Student: This site on a transcriptional regulator from an unclassified Mesorhizobium mixes greasy helical side chains with charges of both signs. How can a nanobody cover the former while accommodating the latter?

The target: MNFTSQIKPGVQNFMSDPDGKSGLELAVEAIGQAKKLAEMLDITPQAVSQWKQIPHDRVIAVERLTGIHRGRLRPDLYPPELPSVDLVRASA

The starting nanobody: QVQLVESGGGLVQAGGSLRLSCAASGSTFSSYLIGWYRQAPGKQRDFLAVIITDGSTAYADSVKGRFTISRDNAKNTAYLQMNSLKVEDTAVYYCAAIKRGRDLIMYWGQGTQVTVSS

Co-folded model of the target and the binder:
Amino acid sequence: MNFTSQIKPGVQNFMSDPDGKSGLELAVEAIGQAKKLAEMLDITPQAVSQWKQIPHDRVIAVERLTGIHRGRLRPDLYPPELPSVDLVRASA
Amino acid sequence: QVQLVESGGGLVQAGGSLRLSCAASGSTFSSYLIGWYRQAPGKQRDFLAVIITDGSTAYADSVKGRFTISRDNAKNTAYLQMNSLKVEDTAVYYCAAIKRGRDLIMYWGQGTQVTVSS
């Protein structure tokens, strides 16, 4: 089951990536333990243990610490976009 | 405002060992978390190990038991001891000084190449 066995009406697709792991699970695996991830973020291990997903205000810090792209950490907040505007001018 | 320089990389046969150093200058070294990362060609930079200000550590599963991070605050230097090296450990290795906070800041060295031959 994990989160996917009961997809509720109106709920955004918080589905894990193709291997069935959430962004939070990927981040914890990258660091090796949830307690250390919490220490690197300067928060308590209890705070991280209660997360259902990485809080919106922590996603960039976790990206920096783990190297995991924010779109994989929280795809609901950072979906793939059509980046037509900025890419056209950024060549220099 | 910390500057980091990695050293100790090179060519080594599989099964061998290397010790990387990360020398810091500038701001107070002892107040930073120190991390080691690596980047193989065409891949993203991967976390390997971290040492917290209190000396406690964590490791990525891929290196746990083979790599050991340490720091010497008196010398403003961190180390990565790499044992039982494998060809897949071939990468550029970077140290990072990490300033914790809500707006987390990472300072990076230039990297040192490690090449593991079979």

Tutor: We can compare substitutions against the incumbent, the best design so far, numbering each chain sequentially without an antibody scheme. All structures and binding effects are computed estimates, untested by experiment.

Student: What verdict would you give binder substitutions R to W at position 102 and D to L at position 103?

Tutor: Very unfavourable; predicted binding drops sharply. Neither original CDR3 residue steadily touches the target, yet the variant has no reliable docking arrangement. The contacts don't explain this.

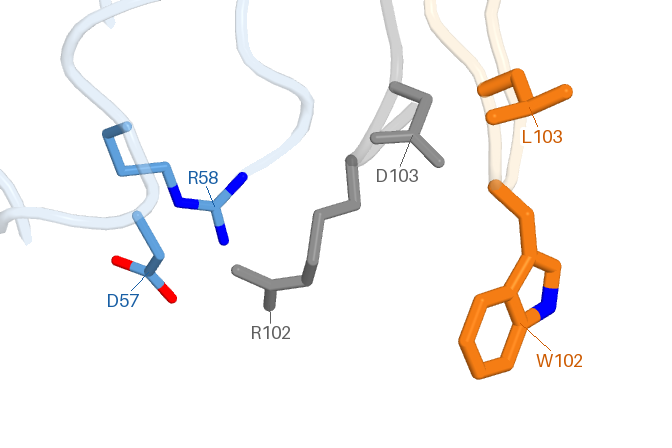
R to W at position 102 and D to L at position 103, overlaid on the earlier pose near target D57 and R58, with old side chains gray, new ones orange and target residues blue. Throughout, dashed lines are the polar contacts of just the one model drawn; some don't hold up in repeat predictions, and the text doesn't count them.

Student: Is binding lost with R to H at position 100 and M to E at position 106?

Tutor: Yes, predicted binding declines steeply, leaving no dependable pose. Binder R100 forms a salt bridge with target D42, hydrogen-bonds to the E39 backbone and lies against M40. Binder M106 rests on target R64. Either substitution could be responsible.

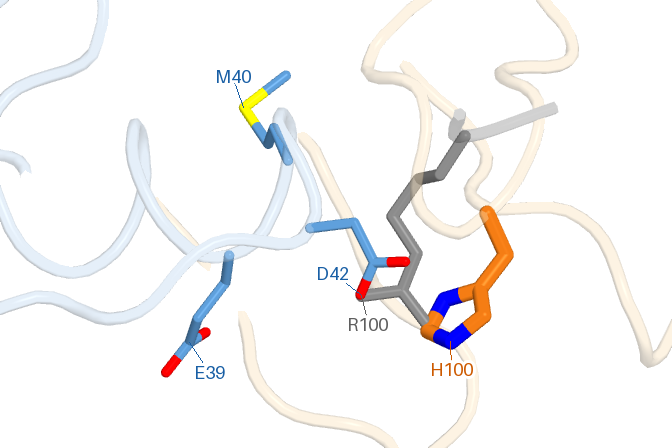
R to H at position 100, overlaid on the earlier pose near target E39, M40 and D42.

Student: How does R to N at position 100 alone alter recognition?

Tutor: Predicted recognition worsens greatly, and the pose becomes uncertain. Short, neutral asparagine probably cannot replace arginine's reach and charge pairing with target D42.

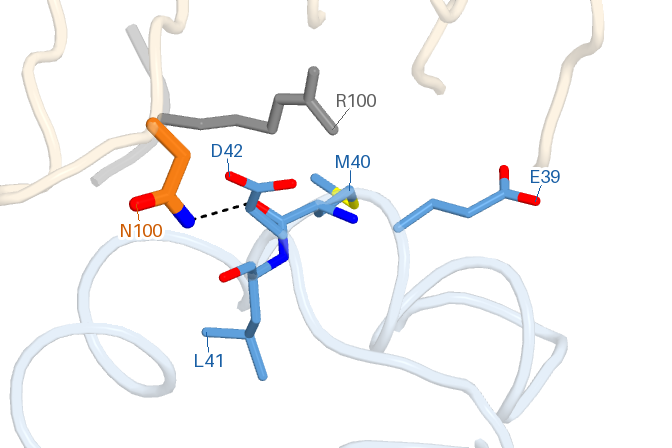
R to N at position 100, with target E39, M40, L41 and D42.

Student: Would T to P at position 57 and L to D at position 104 loosen the grip?

Tutor: Yes, the modelled grip loosens drastically, with no convincing pose. Binder T57 only grazes the target, whereas L104 nestles against target A61, R64 and L65. Burying a charge there may be costly, though proline could also distort CDR2.

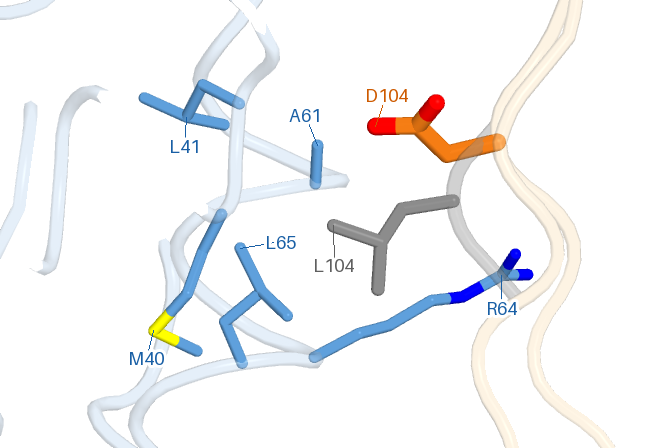
L to D at position 104, with target M40, L41, A61, R64 and L65.

Student: Would M to F at position 106 be preferred over the incumbent?

Tutor: No, the incumbent is predicted to bind far better. The variant cannot be placed confidently; perhaps a rigid ring fits target R64 less well than flexible methionine.

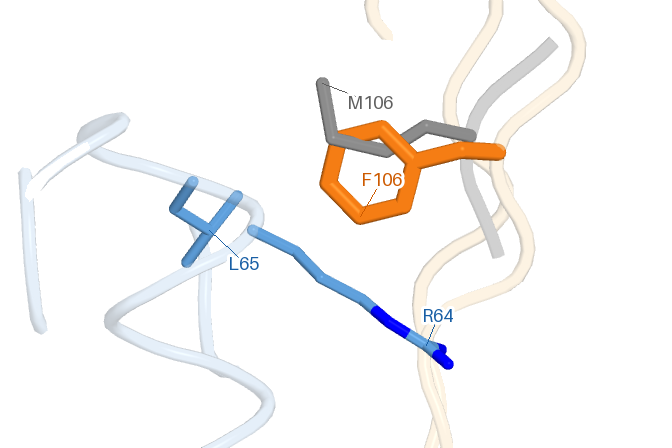
M to F at position 106, with target R64 and L65.

Student: Does binding rise after A to V at position 58?

Tutor: No, predicted binding plunges, and the docking is unresolved. Binder A58 in CDR2 sits against target K36, where a branched side chain may lack room.

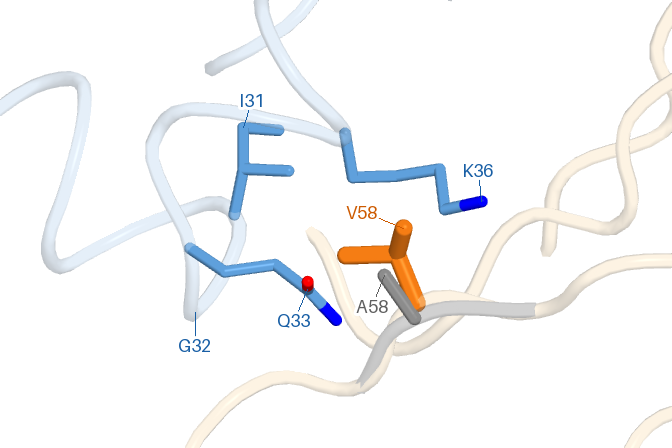
A to V at position 58, overlaid on the earlier pose near target I31, G32, Q33 and K36.

Student: What is your verdict on M to S at position 106?

Tutor: Strongly unfavourable; predicted binding goes down and no credible pose emerges. With both serine and phenylalanine faring badly, target R64 seems to suit a long, pliable, nonpolar neighbour.

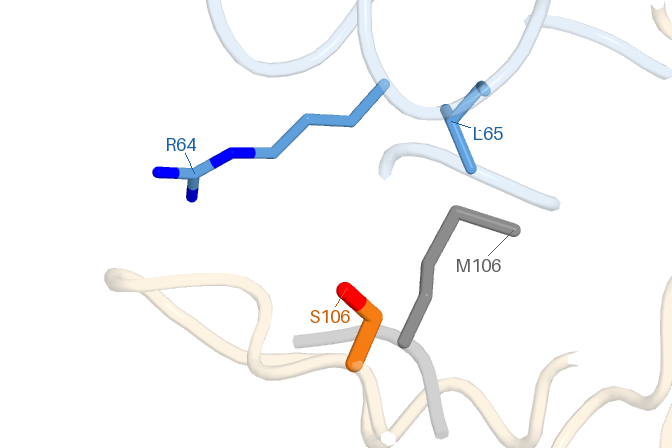
M to S at position 106, with target R64 and L65.

Student: Is binding lost with I to F at position 52 and R to H at position 102?

Tutor: No, predicted binding improves, making this the incumbent. In CDR2, I52 touches only target K36, while F52 also covers E39 and M40. Binder position 102 still lacks a steady contact. Elsewhere, binder Q44 meets target G67, and binder L104 leaves target A61. The broader ring is a plausible cause, but this step doesn't isolate it.

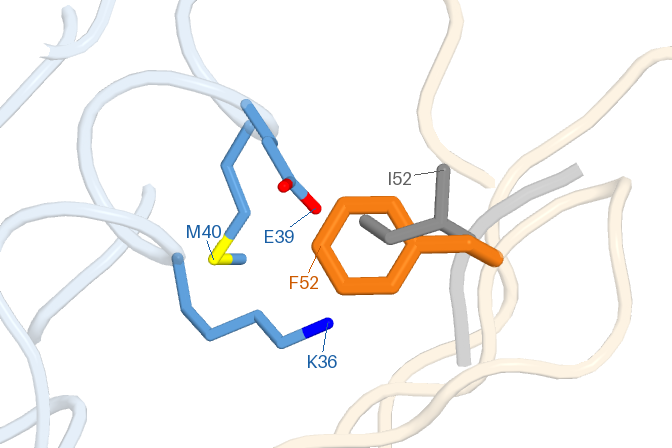
I to F at position 52, with target K36, E39 and M40.

Student: How does D to P at position 103 alter recognition?

Tutor: Predicted recognition improves, so P103 joins F52 and H102 in the incumbent. Neither aspartate nor proline steadily touches the target, but binder H102 now hydrogen-bonds to target D57 and lies against D57 and R58. Binder Q44 and L104 give up their packing on target G67 and R64, respectively. Proline may hold CDR3 in a shape that presents its neighbour.

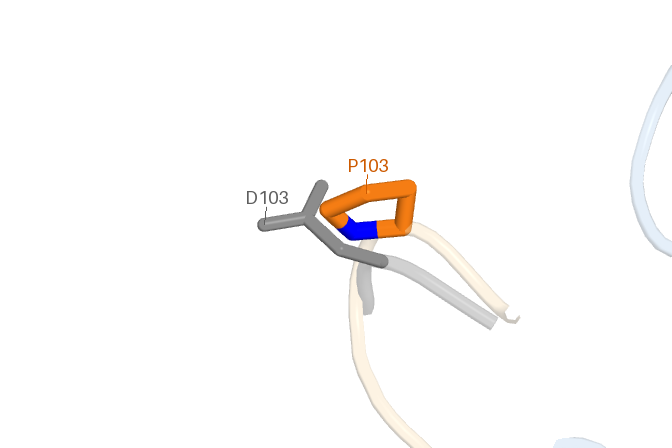
D to P at position 103, with no target residue close enough to draw.

Student: Would A to S at position 58 and L to T at position 104 loosen the grip?

Tutor: Yes, the modelled grip loosens, although binder S58 adds a hydrogen bond to the target's I31 backbone. Binder T104 keeps leucine's contacts with target A61 and L65 and its backbone hydrogen bond to R64. Threonine may cover that greasy patch less fully, but the substitutions aren't separated.

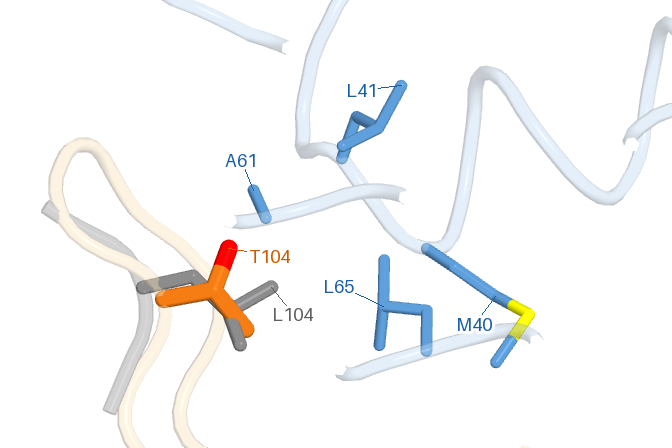
L to T at position 104, with target M40, L41, A61 and L65.

Student: Would Y to R at position 59 be preferred?

Tutor: No; predicted binding is about equal, so the incumbent stays. Both residues merely brush target I31 and G32, which probably leaves little to gain or lose.

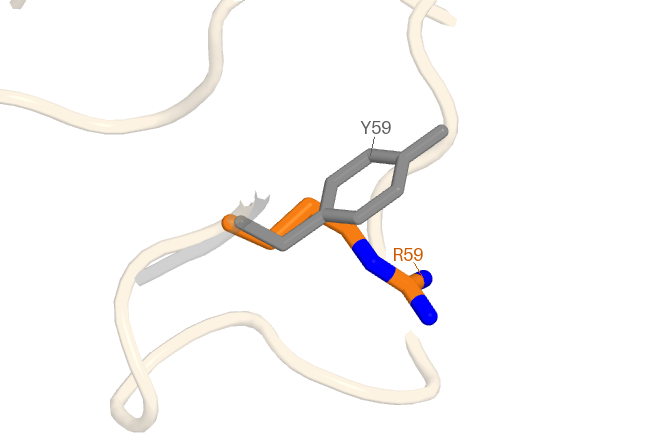
Y to R at position 59, with no target residue close enough to draw.

Student: Does binding rise after F to V at position 52 and R to K at position 100?

Tutor: No, it falls in the prediction. Both binder positions lose contact with target M40. Lysine keeps the salt bridge to target D42 but drops the hydrogen bond to the E39 backbone, and binder D54 comes near the like-charged target E39. Any of these could contribute.

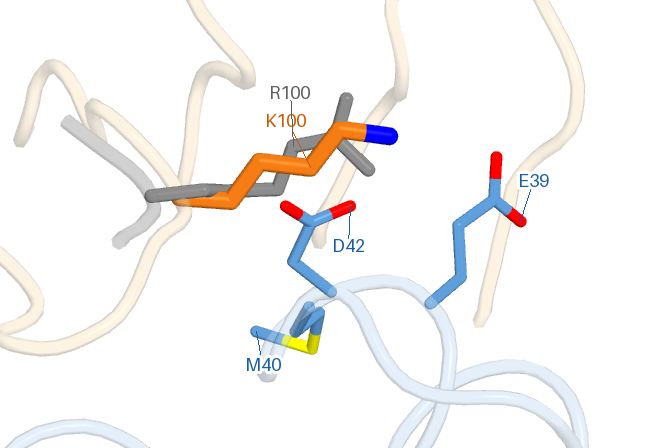
R to K at position 100, with target E39, M40 and D42.

Student: What verdict would you give F to G at position 52 and I to A at position 98?

Tutor: Very unfavourable; computed binding collapses, with no trustworthy pose. Glycine removes the ring covering target K36, E39 and M40, while alanine shortens the CDR3 side chain against target L65. Lost nonpolar packing at either place could explain it.

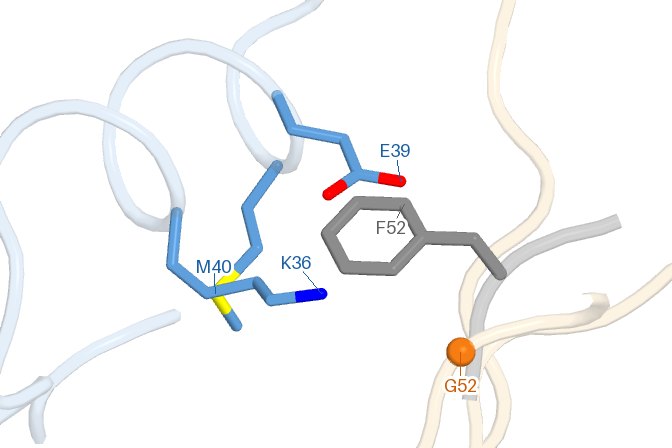
F to G at position 52, with target K36, E39 and M40.

Student: Is binding lost with V to K at position 50 and Y to E at position 59?

Tutor: Yes, predicted binding declines severely, and the pose is indeterminate. Binder V50 rests on target M40, an awkward place for a charge. That makes lysine the likelier cause, though glutamate at the peripheral position isn't cleared.

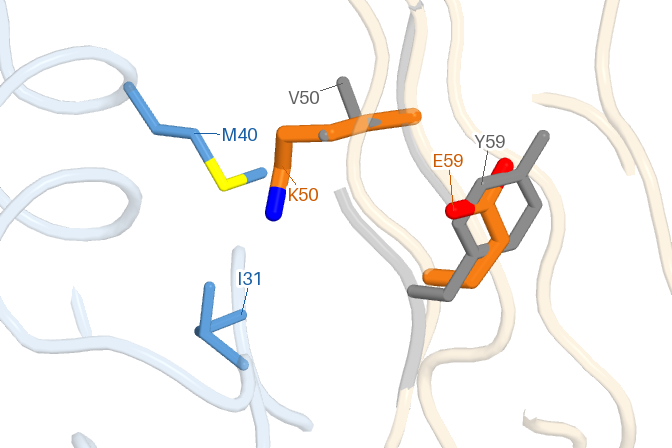
V to K at position 50 and Y to E at position 59, overlaid on the earlier pose near target I31 and M40.

Student: How do F to N at position 52 and H to R at position 102 alter recognition?

Tutor: Predicted recognition worsens greatly. Binder N52 trades the ring's packing for a hydrogen bond to target E39. Binder R102 forms a salt bridge with target D57 but approaches the positive R58.

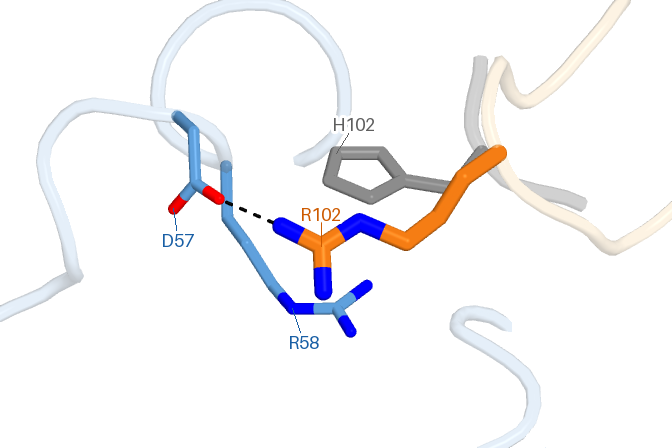
H to R at position 102, with target D57 and R58.

Student: Would H to R at position 102 alone loosen the grip?

Tutor: No, the modelled grip stays about the same, and the incumbent keeps histidine. Attraction to target D57 may offset repulsion from R58. This points to N52 as the cause of the previous drop, suggesting that a hydrogen bond poorly replaces the ring's coverage.

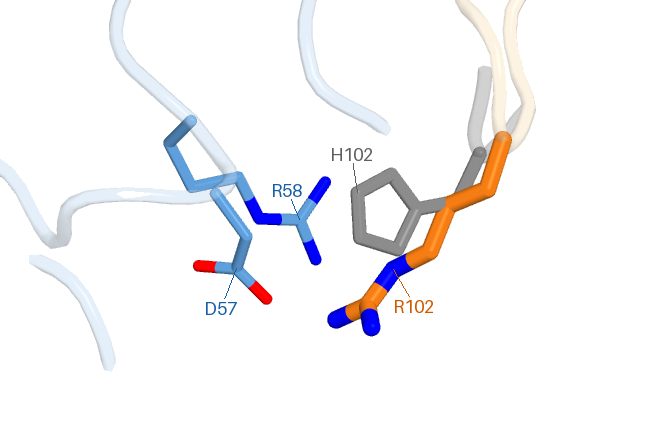
The single substitution H to R at position 102, with target D57 and R58.

Student: Would I to L at position 98 be preferred?

Tutor: No, the incumbent is predicted to bind better. Both isomers touch target L65, so the contacts don't explain the difference; the position of the branch may matter.

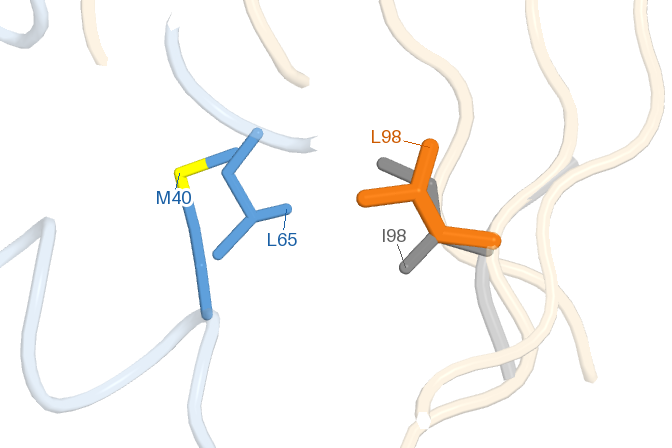
I to L at position 98, with target M40 and L65.

Student: Does binding rise after Y to S at position 59 and I to F at position 98?

Tutor: No, predicted binding falls. Binder S59 remains peripheral and F98 still meets target L65, but binder R100 loses its salt bridge to target D42. The bulkier ring may shift CDR3, though it isn't tried alone.

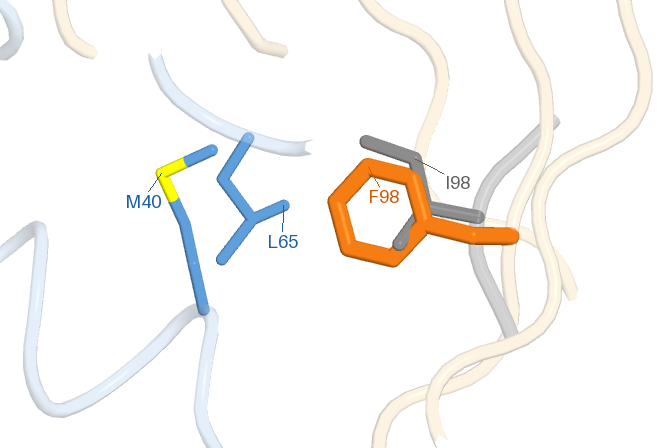
I to F at position 98, with target M40 and L65.

Student: And your verdict on L to R at position 104?

Tutor: Strongly unfavourable; predicted binding goes down, with no reliable pose. Leucine lies against target A61 and L65. Arginine, like aspartate and threonine, brings polarity to a patch that appears to favour hydrocarbon.

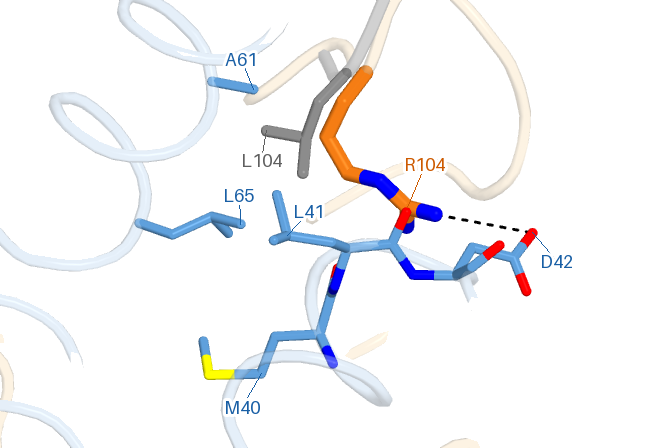
L to R at position 104, with target M40, L41, D42, A61 and L65.

Student: Which design is best overall?

Tutor: The one carrying I to F at position 52, R to H at position 102 and D to P at position 103. It has a confidently modelled interface and is predicted to bind far better than the start.

Its sequence: QVQLVESGGGLVQAGGSLRLSCAASGSTFSSYLIGWYRQAPGKQRDFLAVIFTDGSTAYADSVKGRFTISRDNAKNTAYLQMNSLKVEDTAVYYCAAIKRGHPLIMYWGQGTQVTVSS

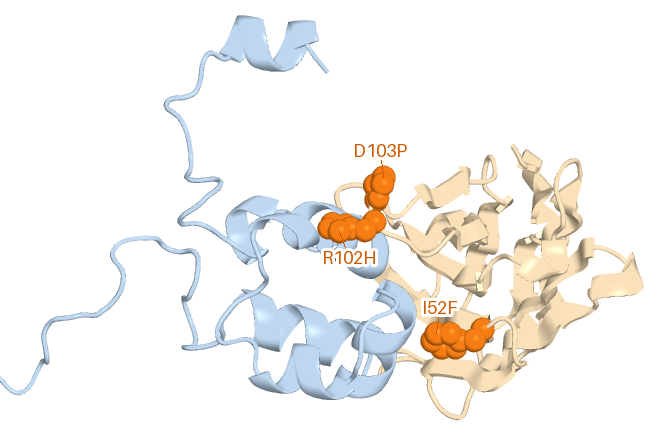
The whole final complex, with the target pale blue, the binder pale orange and side chains that differ from the start as orange spheres.

Student: What does this target want from a binder?

Tutor: The predictions favour well-fitted nonpolar coverage of target M40 and L65. On the binder, that means aromatic F52 beside L33 and V50 over M40, with I98 and L104 against L65. Framework Y37 and F47 add contacts with target L65 and I31, although neither is varied here.

Around that core, they favour binder R100 for target D42 and the E39 backbone, small A58 against target K36, and flexible M106 along target R64. Binder P103 appears to position residue 102 by target D57, where histidine and arginine do about equally well. Binder position 59 tolerates arginine.

The predictions argue against charges on the greasy patches, a small or polar residue at binder position 52, shortening R100, and assuming that one hydrophobic shape can stand in for another at positions 58, 98 and 106.